The target is a chitooligosaccharide deacetylase from Erythrobacteraceae, possibly a single domain of the protein.

Target sequence: MRRVVLNLHGLGEPHDGVEADERPYWLSFEAFDALLSRIAASGEIGRYEWTFDDGNASDLVAARRLAELGIAARFFVLAGRLDQLHYLRRNDLAELRELGMTVGLHGRSHIDWRSCSRAQLIDETIAARAEIASAVGTPVEEVAIPFGAYDRRVLGWLRQCGFTRIHTSDGGALSDPAAPIWNRTSLRSDMAQAELEALLAGRWSPVQRLRQTLGTLHRRHIA

The site centres on the target's Gly70–Ala72 loop. Around it lie helical stretches at Ile45–Arg47, Ala67–Leu69 and Arg97–Leu99, the strand residue Glu49, and loop residues Arg3, Gly100 and Met101. The binder is a nanobody, numbered sequentially rather than by an antibody scheme.

Starting design: QVQLQESGGGLVQAGGSLRLSCAASGTISSLLGIGWYRQAPGKQREWVAGIRNDGIIKYADFVKGRFTISRDNAKNTVFLQMNSLKPEDTAVYYCNRLPGNGRPPRGPWGKGTQVTVSS

Predicted structure:
Amino acid sequence: MRRVVLNLHGLGEPHDGVEADERPYWLSFEAFDALLSRIAASGEIGRYEWTFDDGNASDLVAARRLAELGIAARFFVLAGRLDQLHYLRRNDLAELRELGMTVGLHGRSHIDWRSCSRAQLIDETIAARAEIASAVGTPVEEVAIPFGAYDRRVLGWLRQCGFTRIHTSDGGALSDPAAPIWNRTSLRSDMAQAELEALLAGRWSPVQRLRQTLGTLHRRHIA
Amino acid sequence: QVQLQESGGGLVQAGGSLRLSCAASGTISSLLGIGWYRQAPGKQREWVAGIRNDGIIKYADFVKGRFTISRDNAKNTVFLQMNSLKPEDTAVYYCNRLPGNGRPPRGPWGKGTQVTVSS
Repeated sequence: MRRVVLNLHGLGEPHDGVEADERPYWLSFEAFDALLSRIAASGEIGRYEWTFDDGNASDLVAARRLAELGIAARFFVLAGRLDQLHYLRRNDLAELRELGMTVGLHGRSHIDWRSCSRAQLIDETIAARAEIASAVGTPVEEVAIPFGAYDRRVLGWLRQCGFTRIHTSDGGALSDPAAPIWNRTSLRSDMAQAELEALLAGRWSPVQRLRQTLGTLHRRHIA
Repeated sequence: QVQLQESGGGLVQAGGSLRLSCAASGTISSLLGIGWYRQAPGKQREWVAGIRNDGIIKYADFVKGRFTISRDNAKNTVFLQMNSLKPEDTAVYYCNRLPGNGRPPRGPWGKGTQVTVSS
């Protein structure tokens, strides 16, 4: 069965610090609950993988609601934002673990890794990973790439670091869940209902599939 | 889609043993874990035992060491070994996802497997 990897960001009202182009990635709690209830009732829970980026304080609310329904999720956090207003505290990572959730790496400062020096990549990945692992109390084995911005150099580096699962924002259905790279689709508050239905069904138009395929080949093999 | 199928029930004398199986048809990595539940006639469904994907195991107090939950990842199956069975263990046994608060999920539920313990 082909899976759909859902990527969410903040829940509720975006706070003043959220950039204008990031605000559509915030879903209301009502929209999140409706989606969660629909999937939990569908008999298709195993078709969906739930992921959350940025380490927003709302992640803890999401995790509690997912746990009440017996659904596992992955939370990719930024080492540089922990303990800051509107973001998860280091102690919140232990609660995520206690709920049975996976904590992963989203870097330190949410910068484009394609432009990083080796020293910046070490800080964004190896050093940030160690800080998050210390806070959560378990190894951090999965990573989600900031902006979904990667090339062959970034992928090679992440494999060298020993991440067992690398999450992109390439879209499309996940054809092989055993593969080390998982493509994800980001949810937006401004998605048309038909677009959301197609996403949940694992269906993309031929044009979308071609564009996704060419972009993915470019990012992974040519760039 | 994950579907769970219960098996292994039957008729057994008090003091006897049964091993229940919960076979998954699909990926269970999206679930926090798998739990066993039971429902006796005229009673509410109640949690019996659970095993989380991270390996944490918990049992209801009435189990008192008589039951053991285990998982075989190669077979995608969760087992409930039931020893020292008593007539009050008579129930339909179900497996389902394991919610974080110990309450049975609202659904969906399978047909279950009947366990009948005679005196």

Every structure and outcome here is computed, and none is measured. Each candidate is compared with the baseline, the best design up to that point.

The first candidate has histidine in place of Ser30 and isoleucine in place of both Leu31 and Leu32, all in CDR1. Predicted affinity increases. His30 keeps the backbone hydrogen bond to target Ala72 and adds packing on Ile45 and Gly46. Ile31 gives up packing on Ile45, while Ile32 loses Met101 but stays against the Gly70–Ala72 loop. No single substitution can be credited, and together they become the baseline.

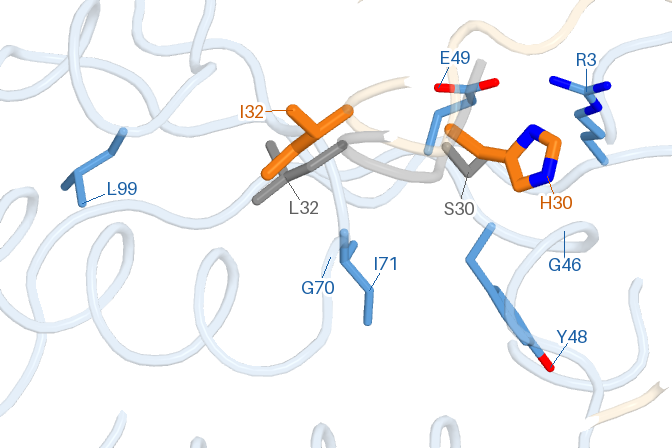
His30 and Ile32 near target Gly46, Gly70 and Ile71, with old side chains gray, new ones orange and target residues blue. Only one of the repeated predictions is pictured each time, with dashes for its possible hydrogen bonds; the text counts only contacts that most of the models share.

Next come serine in place of His30, valine in place of Ile56 (CDR2) and alanine in place of Pro99 (CDR3). This is a better predicted binder. Ser30 retains target Ile45 and Ala72, and binder Thr27 takes over contact with Gly46, perhaps using room the histidine vacates. Ala99 only grazes the target, and position 56 has no steady contact either way. All three are carried forward, their separate effects unknown.

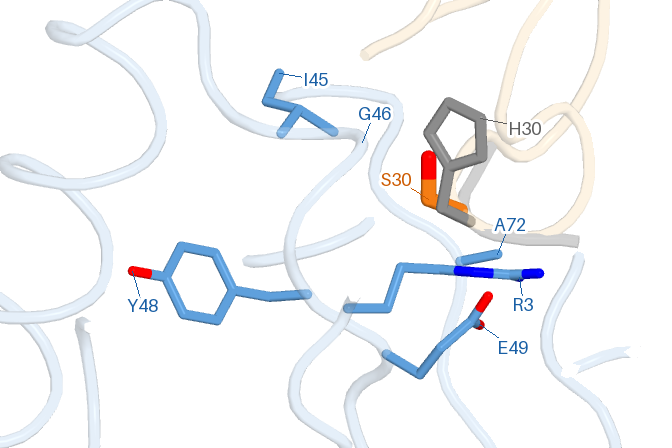
Serine replacing His30 near target Ile45, Gly46 and Ala72.

Tyrosine in place of Ser30, glutamate in place of Ile31 and threonine in place of CDR3's Arg97 are strongly disfavored by the calculation. No reliable pose emerges. Threonine is probably too short to reach target Ile45 and Leu69 as arginine does, though the added bulk and charge in CDR1 could also matter.

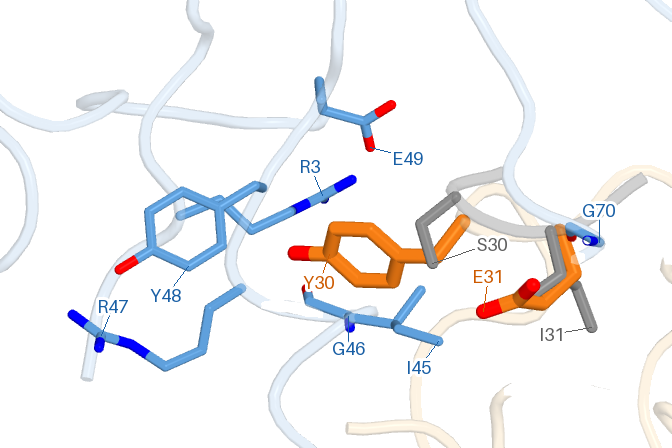
Tyr30 and Glu31, laid onto the baseline pose, near target Ile45, Gly46 and Glu49.

With only lysine in place of binder Arg97, predicted affinity decreases sharply. Arginine packs on target Ile45 and Gly70 and hydrogen bonds to the Leu69 backbone. Lysine keeps just Gly70, and binder Ser30 also leaves Ile45. Positive charge seems insufficient without arginine's reach and flat guanidinium group.

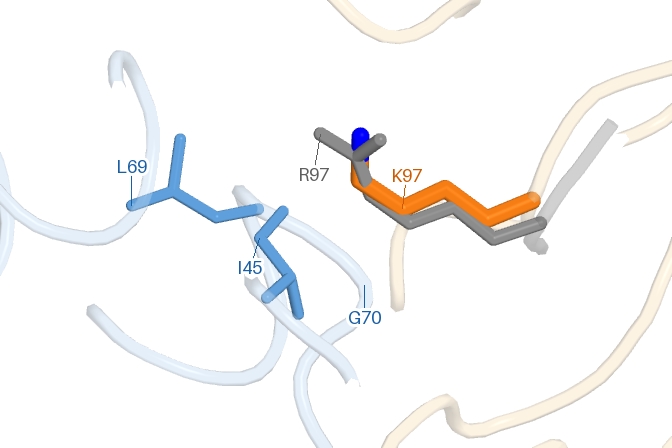
Lysine replacing binder Arg97 near target Ile45, Leu69 and Gly70.

Threonine in place of Ser30 gives a much poorer predicted binder. The backbone bond to target Ala72 survives, but packing shifts from Ile45 to Gly46, and binder Arg97 loses Ile45 too. Since the larger histidine fits here, the likely difficulty is branching close to the backbone.

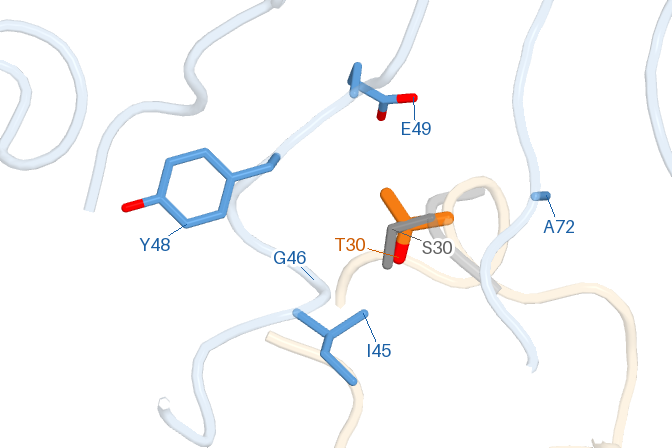
Threonine replacing Ser30 near target Ile45, Gly46 and Ala72.

Another candidate has asparagine in place of Ser29, leucine in place of Ser30 and glutamine in place of CDR2's Arg52. Predicted affinity decreases greatly, and the pose is uncertain. In the baseline, Ser29 hydrogen bonds to target Arg3 and Glu49, and Arg52 to the backbone of target Arg97 and Glu98. Disturbing either polar anchor, or position 30, could be responsible.

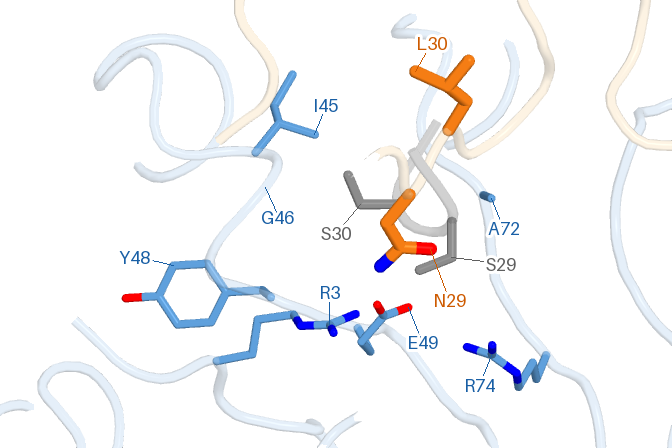
Asn29 and Leu30, laid onto the baseline pose, near target Arg3, Ile45 and Glu49.

The calculation heavily disfavors aspartate in place of Arg52 alone, and finds no dependable pose. Arginine donates hydrogen bonds to backbone carbonyls at the end of the target's Arg97–Leu99 helical stretch. A short, negative side chain cannot do this and is probably repelled there.

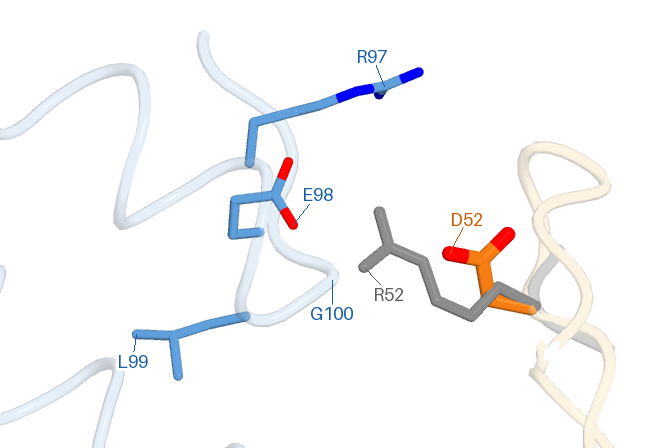
Aspartate replacing Arg52, laid onto the baseline pose, near target Arg97 and Glu98.

Valine in place of Ile31, histidine in place of Arg52 and asparagine in place of Asp54 make a poorer predicted binder. His52 packs on target Gly100 but lacks arginine's hydrogen bonds, while Val31 remains peripheral. Asn54 now bonds to the backbone of target Arg97 and Met101, and binder Lys58 to that of Glu98, which may partly compensate. Binder Arg97, however, loses its packing on Ile45 and Gly70.

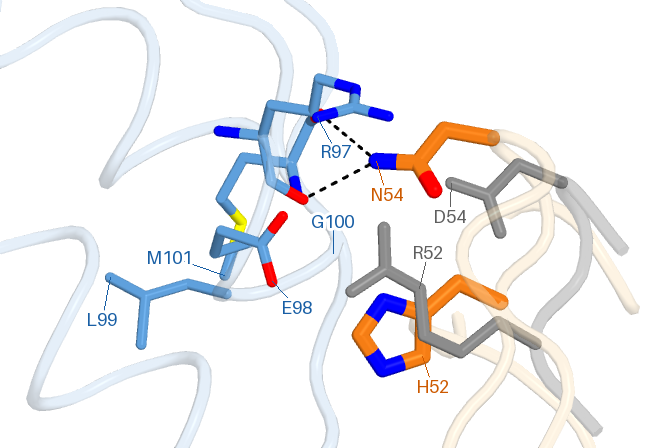
His52 and Asn54 near target Arg97, Glu98, Gly100 and Met101.

With leucine in place of both Ile31 and Ile32, and tryptophan in place of CDR3's Gly100, predicted affinity decreases. Leu31 touches only lightly, and Leu32 extends to target Gly100 and Met101. Trp100 loses glycine's backbone hydrogen bond to target Ala67, and binder Thr27 lets go of Gly46. These losses may outweigh the wider packing.

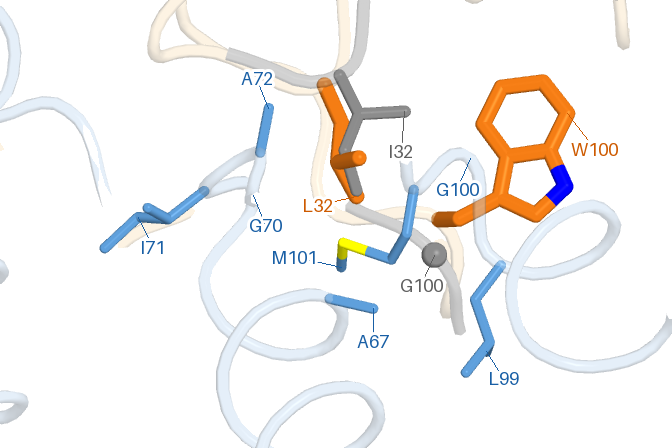
Leu32 and Trp100 near target Ala67, Gly70 and Met101.

A candidate with valine in place of Thr27, tyrosine in place of Ser29 and arginine in place of Leu98 is a far poorer predicted binder. Its placement is unresolved. The CDR1 substitutions remove the small hydroxyl side chains facing target Gly46, Arg3 and Glu49, a plausible cause, although the new CDR3 charge cannot be excluded.

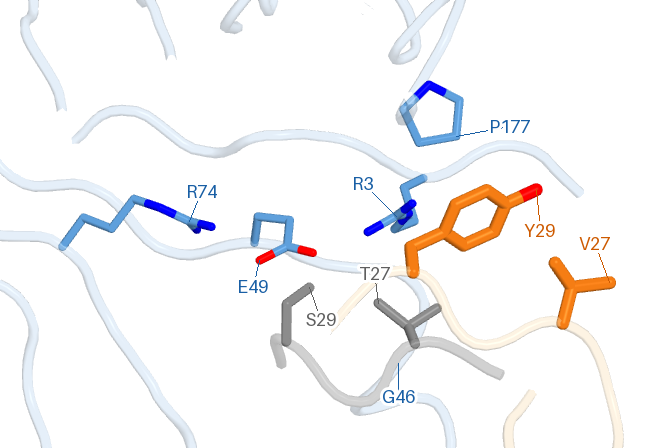
Val27 and Tyr29, laid onto the baseline pose, near target Arg3, Gly46 and Glu49.

Alanine in place of Ser29 is strongly disfavored by the calculation. The hydrogen bonds to target Arg3 and Glu49 vanish, and binder Ser30 loses Ile45. New packing of binder Asn101 on Glu68 does not make up the difference. Serine's hydroxyl, able both to donate and to accept, appears well matched to this oppositely charged pair.

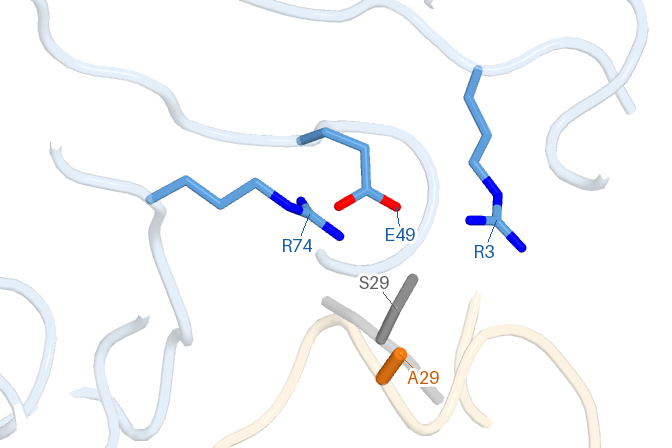
Alanine replacing Ser29 near target Arg3 and Glu49.

Leucine in place of Ile32, glycine in place of Ala99 and tryptophan in place of Gly100 bring a large decrease in predicted affinity. Leu32 again reaches target Met101, and Trp100 packs on Ala67 and Glu68, but the backbone bond to Ala67 is again missing. Gly99 loses alanine's light contacts and may loosen CDR3.

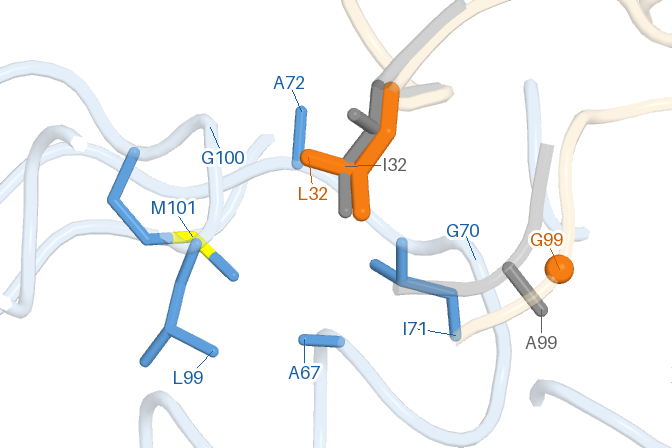
Leu32 and Gly99 near target Ala67, Gly70 and Met101.

With phenylalanine in place of Gly102 in CDR3, predicted affinity increases. Neither residue touches the target steadily, so contacts do not explain the gain, though restricted loop motion is one possibility. Phe102 joins the baseline.

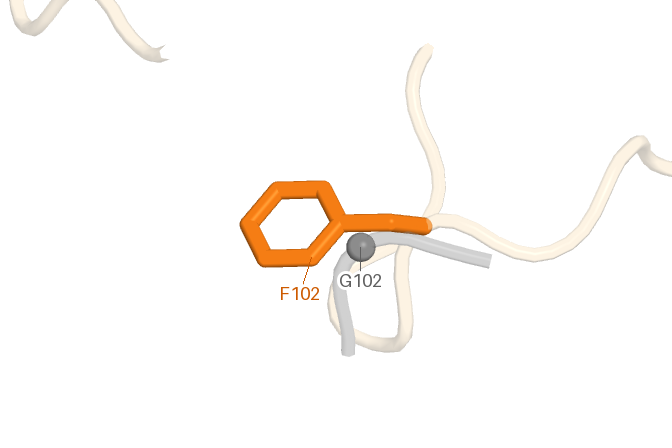
Phenylalanine replacing Gly102, with no target residue close enough to draw.

Tyrosine in place of Leu98 yields a much poorer predicted binder. Both residues merely brush target Gly70, and binder Pro108 gains packing on Gly43. The contacts leave the drop unexplained; the ring might alter the shape of CDR3.

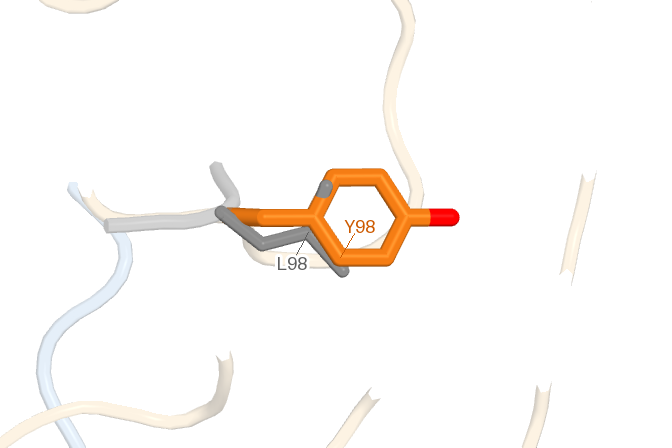
Tyrosine replacing Leu98, with no target residue near enough to show.

The calculation strongly disfavors arginine in place of Ile32, leucine in place of Ala99 and serine in place of Asn101. No trustworthy pose results. Positions 99 and 101 have only glancing contacts in the baseline, so the likeliest cause is a long, charged residue where Ile32 packs on target Ala67, Ile71 and Ala72.

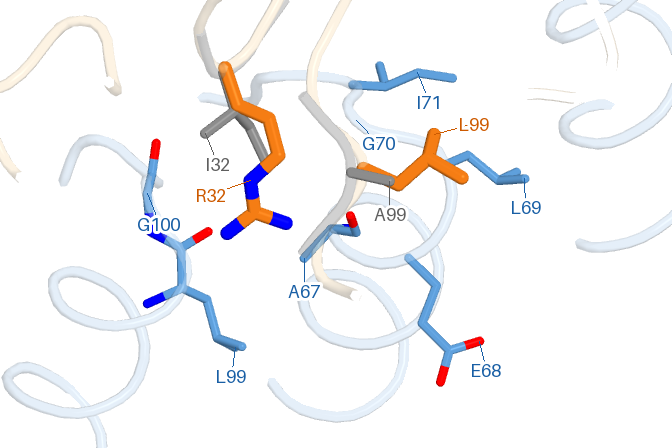
Arg32 and Leu99, laid onto the baseline pose, near target Ala67, Gly70 and Ile71.

With tyrosine in place of Ser29, isoleucine in place of Arg97 and lysine in place of Gly100, predicted affinity decreases steeply. Tyr29 trades its bonds with target Arg3 and Glu49 for packing on Pro177, and Ile97 loses the Leu69 bond. Lys100 keeps the Ala67 backbone bond and adds a salt bridge to Glu68, while binder Ser30 bonds to Tyr48 and Glu49. These gains apparently cannot replace the lost anchors.

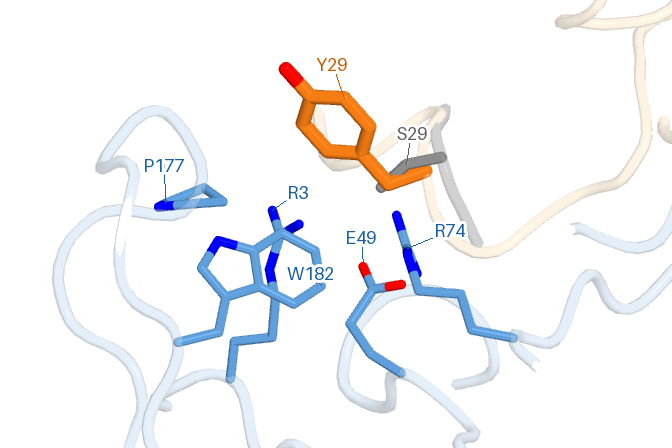
Tyrosine replacing Ser29 near target Arg3, Glu49 and Pro177.

The best design overall is the Phe102 baseline, which also differs from the start by Ile31, Ile32, Val56 and Ala99. It is a far better predicted binder than the starting design, with a confidently modelled interface.

Final design: QVQLQESGGGLVQAGGSLRLSCAASGTISSIIGIGWYRQAPGKQREWVAGIRNDGVIKYADFVKGRFTISRDNAKNTVFLQMNSLKPEDTAVYYCNRLAGNFRPPRGPWGKGTQVTVSS

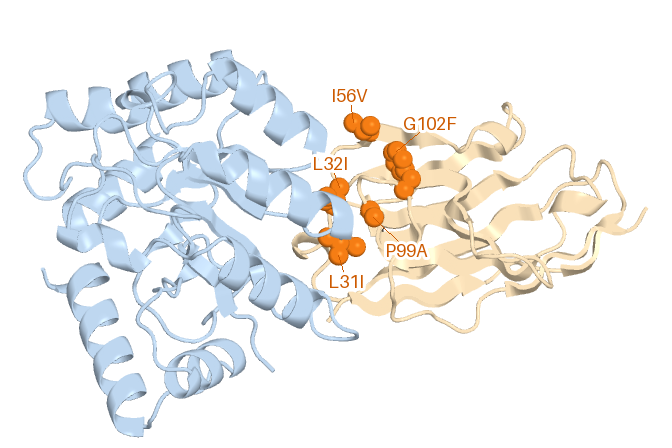
The final complex, target pale blue and binder pale orange, with side chains that differ from the start as orange spheres.

Against this target, the predictions favor small polar residues in CDR1: Thr27 by target Gly46, Ser29 between Arg3 and Glu49, and Ser30 against Ile45, its backbone bonded to Ala72. Binder position 32 suits a branched hydrophobic side chain along the Gly70–Ala72 loop. Arginines are favored at binder positions 52 and 97, where they reach target backbone carbonyls. Binder Gly100 supplies the backbone bond to Ala67, and Leu98 and Phe102 are preferred despite little or no contact.

The predictions argue against removing the Ser29 hydroxyl, threonine at 30, replacing either arginine and tyrosine at 98. Charge at 32 and tryptophan at 100 also look unfavorable, though both appear only in combinations. Extra contacts elsewhere do not appear to repay the loss of these anchoring hydrogen bonds.